# Designing a minibinder against a DUF1508 domain-containing protein

The target is a DUF1508 domain-containing protein from Wenjunlia tyrosinilytica.

Target sequence: MYMISSDEVPRTRYRIDRLPNGAYQWRLTAQNGRVVAVSATSFAEFDACRDAFAGTRAEAEHLTVAVLHSTVRGGGWVWGARGSQGQLRAVSSRAYERHSTCRAAFERFQVLLSEFDPDSIV

Starting binder sequence: DNNEMRVFTATMKAKNGKTYTVTVVQMGEQVAAWVQEEGSDDWELAAAEMISDKKAEVTAEIDGEIDSLIVDLEKQ

Structure prediction before any mutation:
């Protein structure tokens, strides 16, 4: 029986999902399996999406956050993260009931990006 | 600083007969969207695209059907 021990203990993971229109979007999942963030845009090619995540990770320390309240009933607080050139890189995967919880979720996203080990396959 | 990020929510009645909350985040010409069945904590990523300076089209595959909605992105 072949078991890869590193695959048995999920850590912070990213995935590239295919959207209904055939485009791609990355998502970042915390150790508990919850999706924390998704790419702010979709990408025509898988490799473009992968490179976009790598770019987001590379500037993780320089991301700036906006925390916004939805204008409709049933909404909540969401965050968005801008890269150093002002582009929208990532958004929260859901709404939060409180502003403070939403901001903490962004800070957790930054930590998870910093903990992500691109060399885990080597 | 004119690329402020804005959040919009709309309601879509899908072809499966269920109601979904559509959330759109916009910054300039960039948009992202997702859909959630009303009352659920589950969500699905959706495709989103600006079709004019104040409108985005959101497209989702729900139960094997393609559903879409045009969302007005008014600055109110």
């Amino acid at each position: 029986m072949y078991m890869i021990s590193s695959d048995e203990v999920p850590r912070t993971r990213y995935r590239i999902d295919r959207l209904p229109n055939g485009a791609y979007q990355w998502r970042l999942t915390a150790q508990n399996g919850r999706v924390v963030a998704v790419s702010a845009t979709s990408f025509a090619e898988f490799d473009a999406c992968r490179d976009a995540f790598a770019g987001t990770r590379a500037e993780a320390e320089h991301l700036t956050v906006a925390v916004l309240h939805s204008t409709v009933r049933g909404g909540g607080w969401v965050w968005g993260a801008r890269g150093s050139q002002g582009q929208l890189r990532a958004v929260s995967s859901r709404a939060y009931e409180r502003h403070s919880t939403c901001r903490a979720a962004f800070e957790r996203f930054q930590v998870l990006l910093s903990e992500f080990d691109p060399d885990s396959i080597v | 600083d004119n690329n402020e990020m804005r959040v919009f929510t709309a309601t879509m009645k899908a072809k499966n007969g269920k109601t979904y909350t559509v959330t759109v985040v916009q910054m300039g010409e960039q948009v992202a969207a997702w859909v959630q069945e009303e009352g659920s904590d589950d969500w699905e990523l959706a495709a989103a695209e600006m079709i004019s300076d104040k409108k985005a089209e959101v497209t989702a595959e729900i139960d094997g059907e393609i559903d879409s909605l045009i969302v007005d992105l008014e600055k109110q």

Every structure and binding effect described here is predicted, and none has been measured.

## Methionine 5 to arginine

Q: If we mutate the binder's methionine 5 to arginine, should we expect an improvement?

A: No, expect a decline. Neither the starting design nor this variant docks convincingly, so there are no dependable contacts to explain the effect of a positive charge in the first strand. The starting design remains the baseline.

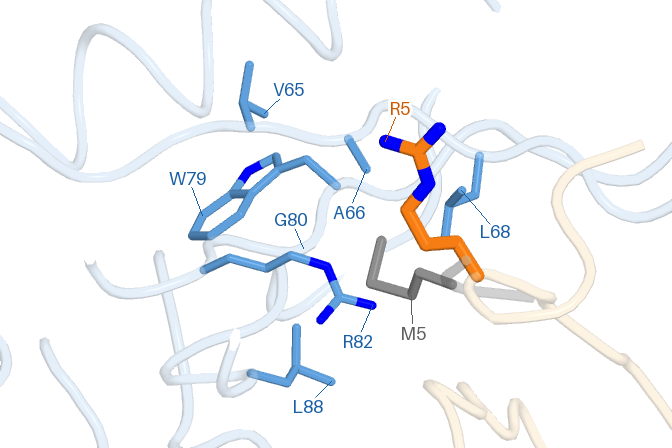
Methionine 5 to arginine near target Leu68, Arg82 and Leu88, with the old side chain gray, the new one orange and target residues blue. Throughout, dashed lines are the polar contacts of just the one model drawn; a bond that most other predictions lack is treated as absent in the text.

## Methionine 5 to isoleucine

Q: Does methionine 5 to isoleucine make the binder stickier?

A: Yes, it is predicted to be far stickier. A credible complex emerges, with Ile5 resting against target Leu68, Arg82 and Leu88. Isoleucine favors strands and is less flexible than methionine or arginine, which may help it settle between the leucines. This becomes the baseline.

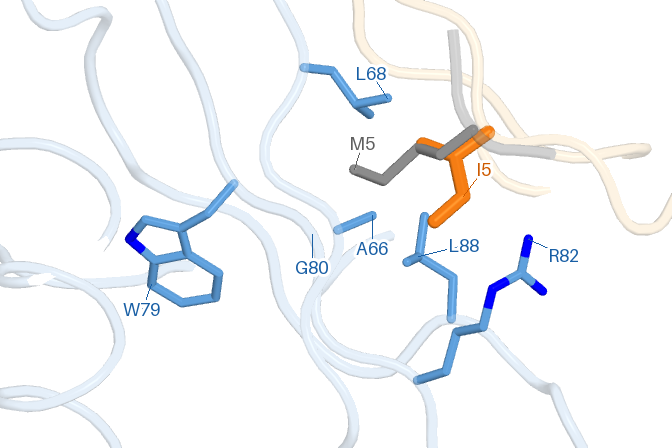
Methionine 5 to isoleucine near target Leu68, Arg82 and Leu88.

## Leucine 45 to threonine

Q: Can you tell me whether leucine 45 to threonine improves or worsens binding?

A: It worsens predicted binding greatly. From a binder loop, Leu45 touches target Leu19, Gln25 and Val38, while the variant has no reliable placement. Threonine is probably too short and polar to cover this patch, so leucine stays.

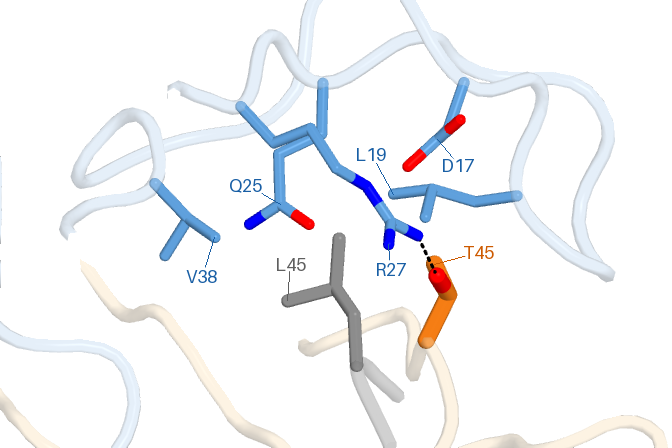
Leucine 45 to threonine near target Leu19, Gln25 and Val38.

## Glutamine 30 to leucine and alanine 47 to histidine

Q: If we introduce glutamine 30 to leucine with alanine 47 to histidine, should the binder improve?

A: No, expect a steep decline. In the baseline, Gln30 in the third strand contacts target Thr41 and Leu88, hydrogen bonding to the latter's backbone. Ala47 in the fourth strand meets target Leu19 and Asn21. Leucine's side chain cannot make that bond and histidine may crowd its neighbors, so either could explain why docking becomes uncertain. Both are dropped.

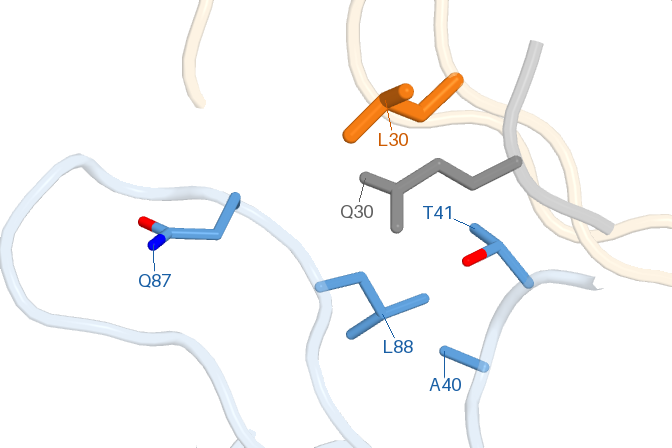
Glutamine 30 to leucine near target Thr41 and Leu88.

## Valine 7 to threonine

Q: Does valine 7 to threonine make the binder stickier?

A: No, it is modelled as much less sticky. Val7, in the first strand, lies against target Leu68, Ser70 and Val78, but the variant finds no convincing fit. Threonine has nearly valine's shape, which suggests that its hydroxyl is unwelcome in this largely nonpolar spot. The baseline stands.

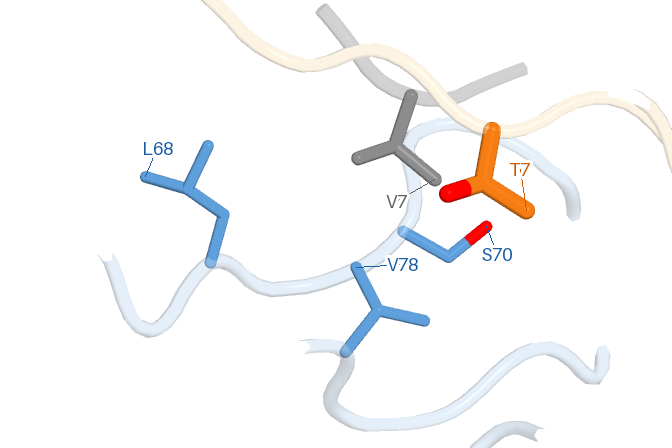
Valine 7 to threonine near target Leu68, Ser70 and Val78.

## Tryptophan 34 to isoleucine

Q: Does tryptophan 34 to isoleucine improve or worsen binding?

A: It improves predicted binding greatly. In the third strand, Ile34 keeps tryptophan's contacts with target Val78, Ser93 and Arg94, giving up Ser92. Binder Gln36 now reaches target Arg94 and hydrogen bonds to the backbone of Ala95, while binder Trp43 replaces Leu45 against target Val38. Removing the bulky ring may let the surrounding surfaces fit together better. This is the new baseline.

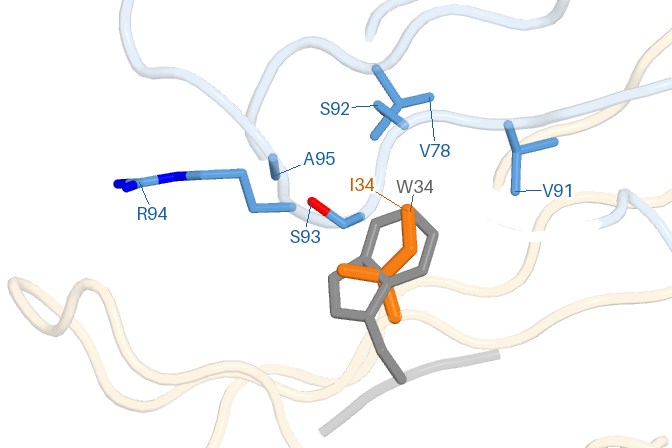
Tryptophan 34 to isoleucine near target Val78, Ser92, Ser93 and Arg94.

## Leucine 45 to proline

Q: If we introduce leucine 45 to proline, should we expect an improvement?

A: No, expect a large decline. Leu45 now sits against target Asp17, Leu19 and Pro20, whereas proline holds no lasting contact. The binder shifts, separating its Thr9 from target Val72 and its Ile34 from target Val78. Proline's short, rigid ring probably lacks leucine's reach and may distort the loop. Leucine stays.

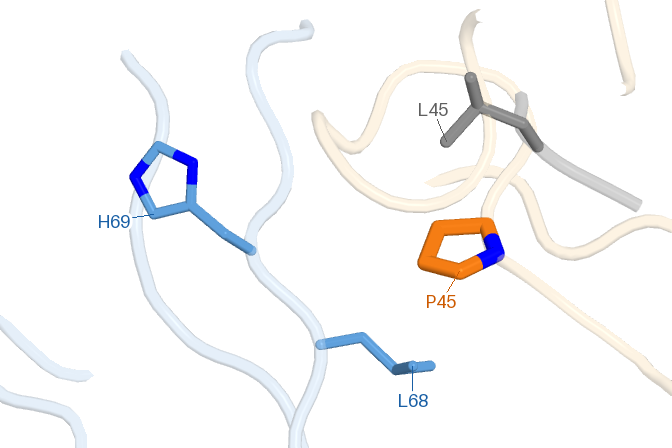
Leucine 45 to proline near target Leu68 and His69, with the old binder laid onto the new pose.

## Threonine 9 to glutamine

Q: Does threonine 9 to glutamine make the binder stickier?

A: No, it is predicted to be far less sticky. Thr9, in the first strand, hydrogen bonds to target Ser70 and touches Val72. Glutamine keeps both interactions, adding packing with target Ser70 and Gly75 and a hydrogen bond to the Gly76 backbone. However, binder Ile34 loses target Val78. The longer side chain may gain its local contacts at the expense of the wider fit. Threonine stays.

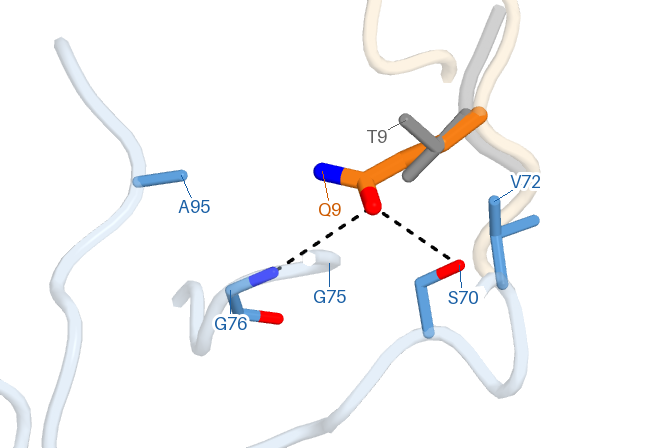
Threonine 9 to glutamine near target Ser70, Val72, Gly75 and Gly76.

## Valine 31 to leucine and alanine 46 to glycine

Q: Do valine 31 to leucine and alanine 46 to glycine together improve or worsen binding?

A: They worsen predicted binding sharply, leaving no trustworthy complex. Val31 only grazes target Ala40, Thr41 and Ser42, and Ala46 just brushes target Leu19, Pro20 and Gln25. Such faint contacts explain little. Either mutation might unsettle its own strand, and neither is kept.

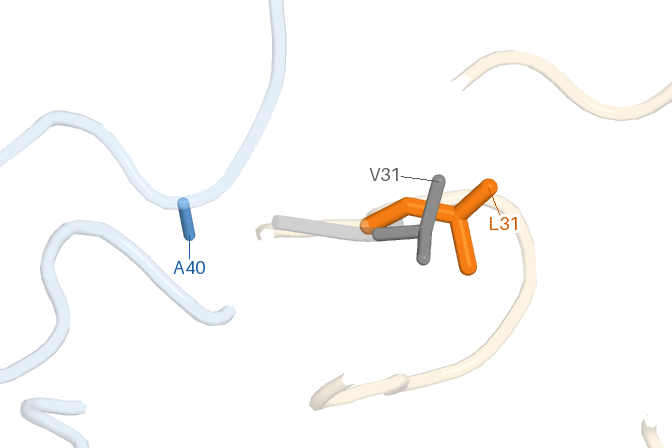
Valine 31 to leucine near target Ala40.

## Aspartate 1 to serine and valine 7 to leucine

Q: If we introduce aspartate 1 to serine with valine 7 to leucine, should the binder improve?

A: Yes, improvement is expected. Position 1 has no lasting target contact either way. Leu7 keeps valine's packing with target Leu68, Ser70 and Val78 and adds His69, although the backbone hydrogen bond to target Thr71 disappears. A longer nonpolar side chain plausibly fills the site better, but neither mutation is tested alone, so credit cannot be assigned. Both enter the baseline.

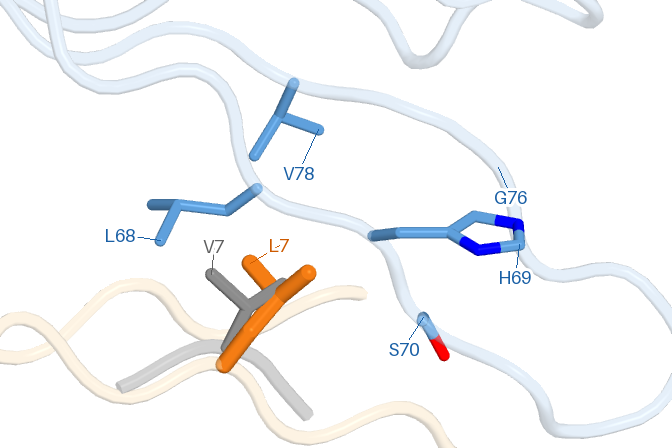
Valine 7 to leucine near target Leu68, His69, Ser70 and Val78.

## Alanine 32 to valine

Q: Does alanine 32 to valine make the binder stickier?

A: No, it is modelled as much less sticky. In the third strand, valine keeps alanine's contact with target Ala40 and adds Val91. Yet binder Gln36 loses its packing with target Ala95, binder Glu49 its hydrogen bond to target Asn21, and binder Ile66 its contact with target Pro20. The extra bulk may wedge the surfaces apart. Alanine stays.

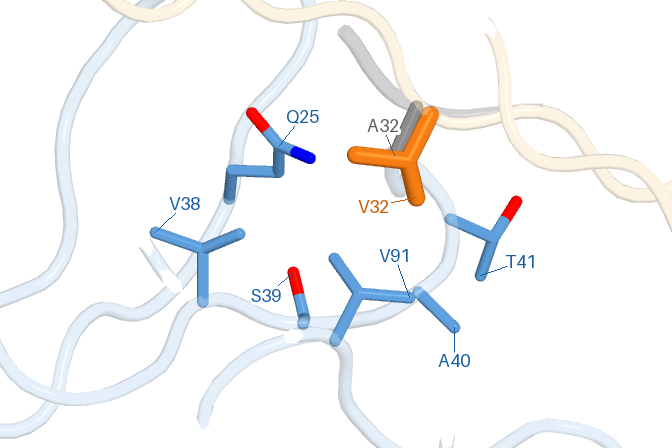
Alanine 32 to valine near target Ala40 and Val91.

## Alanine 46 to serine

Q: Can you tell me whether alanine 46 to serine improves or worsens binding?

A: It worsens predicted binding greatly. Both residues only skim target Leu19 and Gln25, but packing is lost between binder Gln36 and target Ala95, and between binder Ala47 and target Asn21. The local contacts do not explain so large an effect. Alanine is retained.

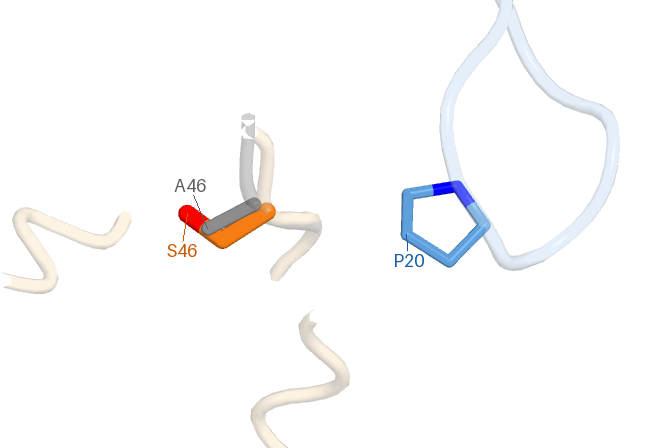
Alanine 46 to serine near target Pro20.

## Leucine 45 to proline, with Ser1 and Leu7 present

Q: If we introduce leucine 45 to proline into the current baseline, should we expect an improvement?

A: No, again expect a large decline. Where leucine rests on target Asp17, Leu19 and Pro20, proline only grazes the last two. Binder Gln36 loses its packing with target Ala95, and binder Glu49 its bond to target Asn21. Together with the threonine variant, this suggests a need for leucine's nonpolar reach, and leucine stays.

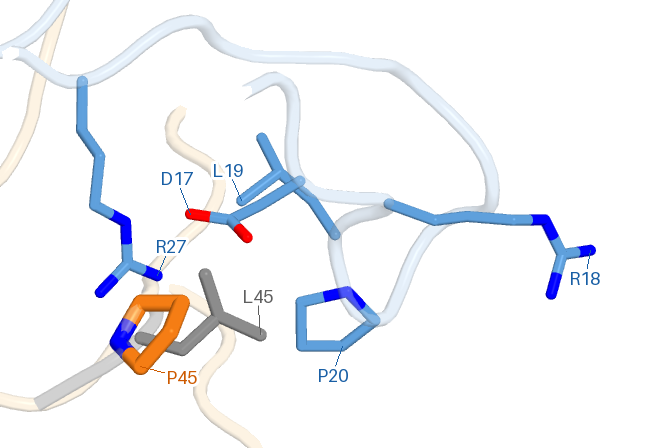
Leucine 45 to proline near target Asp17, Leu19 and Pro20.

## Threonine 9 to glutamine and glutamate 49 to aspartate

Q: Do threonine 9 to glutamine and glutamate 49 to aspartate make the binder stickier?

A: No, the variant is predicted to be far less sticky and has no dependable placement. The baseline's Thr9 engages target Ser70 and Val72, while Glu49 in the fourth strand hydrogen bonds to target Asn21. Aspartate may be too short for that bond, but Gln9 already fares badly alone, so aspartate's share is unknown. Both are dropped.

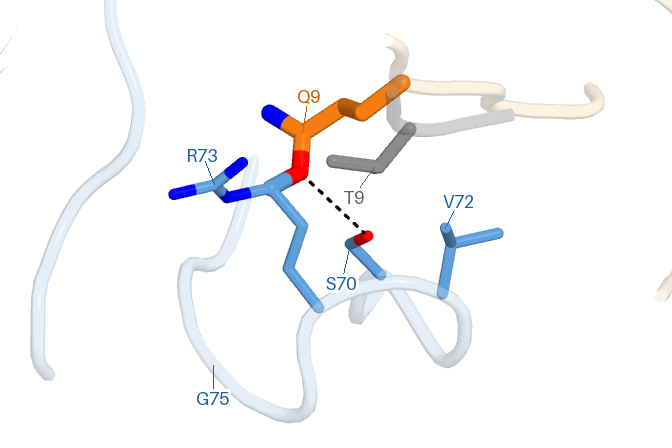
Threonine 9 to glutamine near target Ser70 and Val72.

## Threonine 59 to leucine

Q: Does threonine 59 to leucine improve or worsen binding?

A: It worsens predicted binding severely. Thr59, in the fifth strand, leans on target Pro20, while the variant cannot be placed reliably. Leucine may crowd the proline or support the strand less well than threonine. The baseline stands.

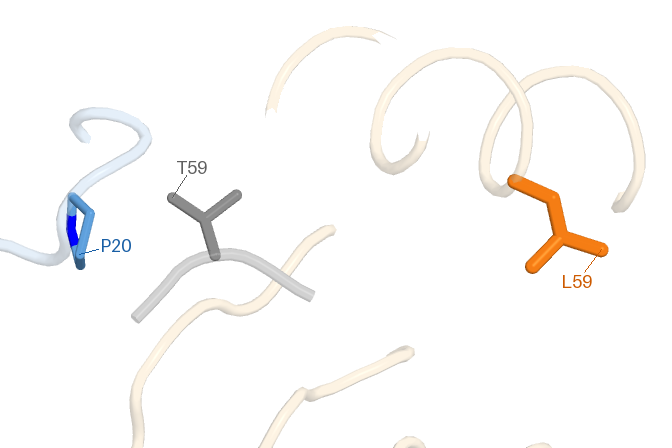
Threonine 59 to leucine near target Pro20, with the variant laid onto the earlier design's pose.

## Valine 22 to alanine and methionine 27 to aspartate

Q: If we introduce valine 22 to alanine with methionine 27 to aspartate, should the binder improve?

A: No, expect a decline. Both lie in the second strand, where position 22 stays clear of the target. Met27 contacts target Gln87 and Leu88. Aspartate gives up Gln87, keeps Leu88, and adds a hydrogen bond to its backbone and a salt bridge with target Arg82. Meanwhile, binder Gln30, Ile34 and Ala47 lose packing with target Leu88, Ser93 and Asn21, respectively. The polar gains may not repay these losses, or Ala22 may weaken the fold. Neither is kept.

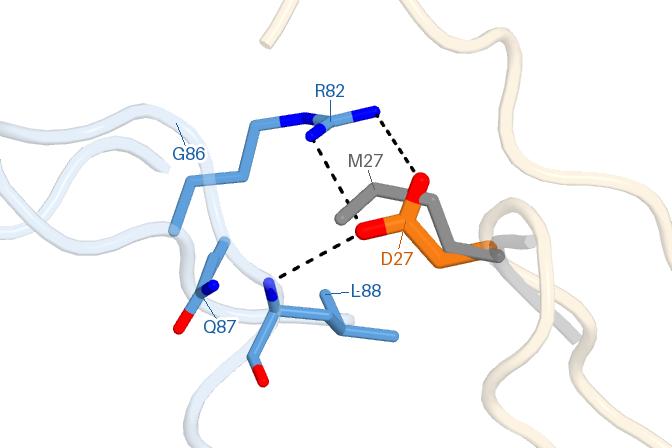
Methionine 27 to aspartate near target Arg82, Gln87 and Leu88.

## The final design

The best design carries aspartate 1 to serine, methionine 5 to isoleucine, valine 7 to leucine and tryptophan 34 to isoleucine. It is predicted to bind far better than the starting design, with a confidently modelled interface.

Final sequence: SNNEIRLFTATMKAKNGKTYTVTVVQMGEQVAAIVQEEGSDDWELAAAEMISDKKAEVTAEIDGEIDSLIVDLEKQ

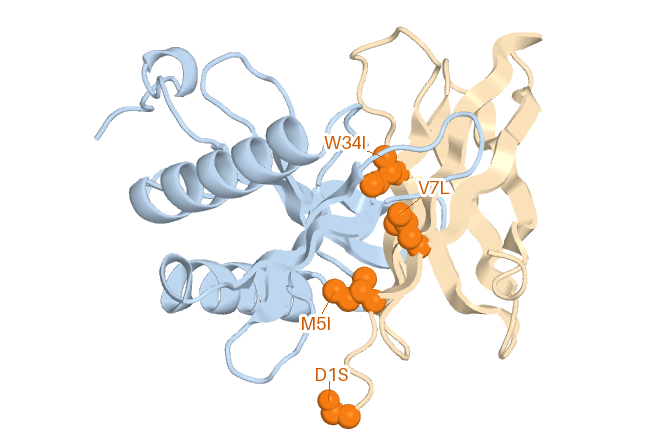
The final complex, with the target pale blue, the binder pale orange and side chains that differ from the start as orange spheres.

## What this target wants from a binder

The predictions favor medium-sized nonpolar side chains at binder positions 5, 7 and 34, covering target Leu68, Val78 and Leu88, and leucine at 45 against target Leu19 and Pro20. They favor compact residues nearby: threonine at 9 and 59, and alanine at 32 and 46.

Polar contacts complete the modelled interface. Binder Thr9, Gln30, Gln36 and Glu49 hydrogen bond to target Ser70, Leu88, Ala95 and Asn21, respectively, and binder Asp41 forms a salt bridge with target Arg34.

The predictions argue against arginine at binder position 5, threonine at 7 or 45, proline at 45, serine at 46, and extra bulk at 9, 32, 34 or 59. Above all, they favor preserving the overall fit, since variants that gain a local contact can lose others across the interface.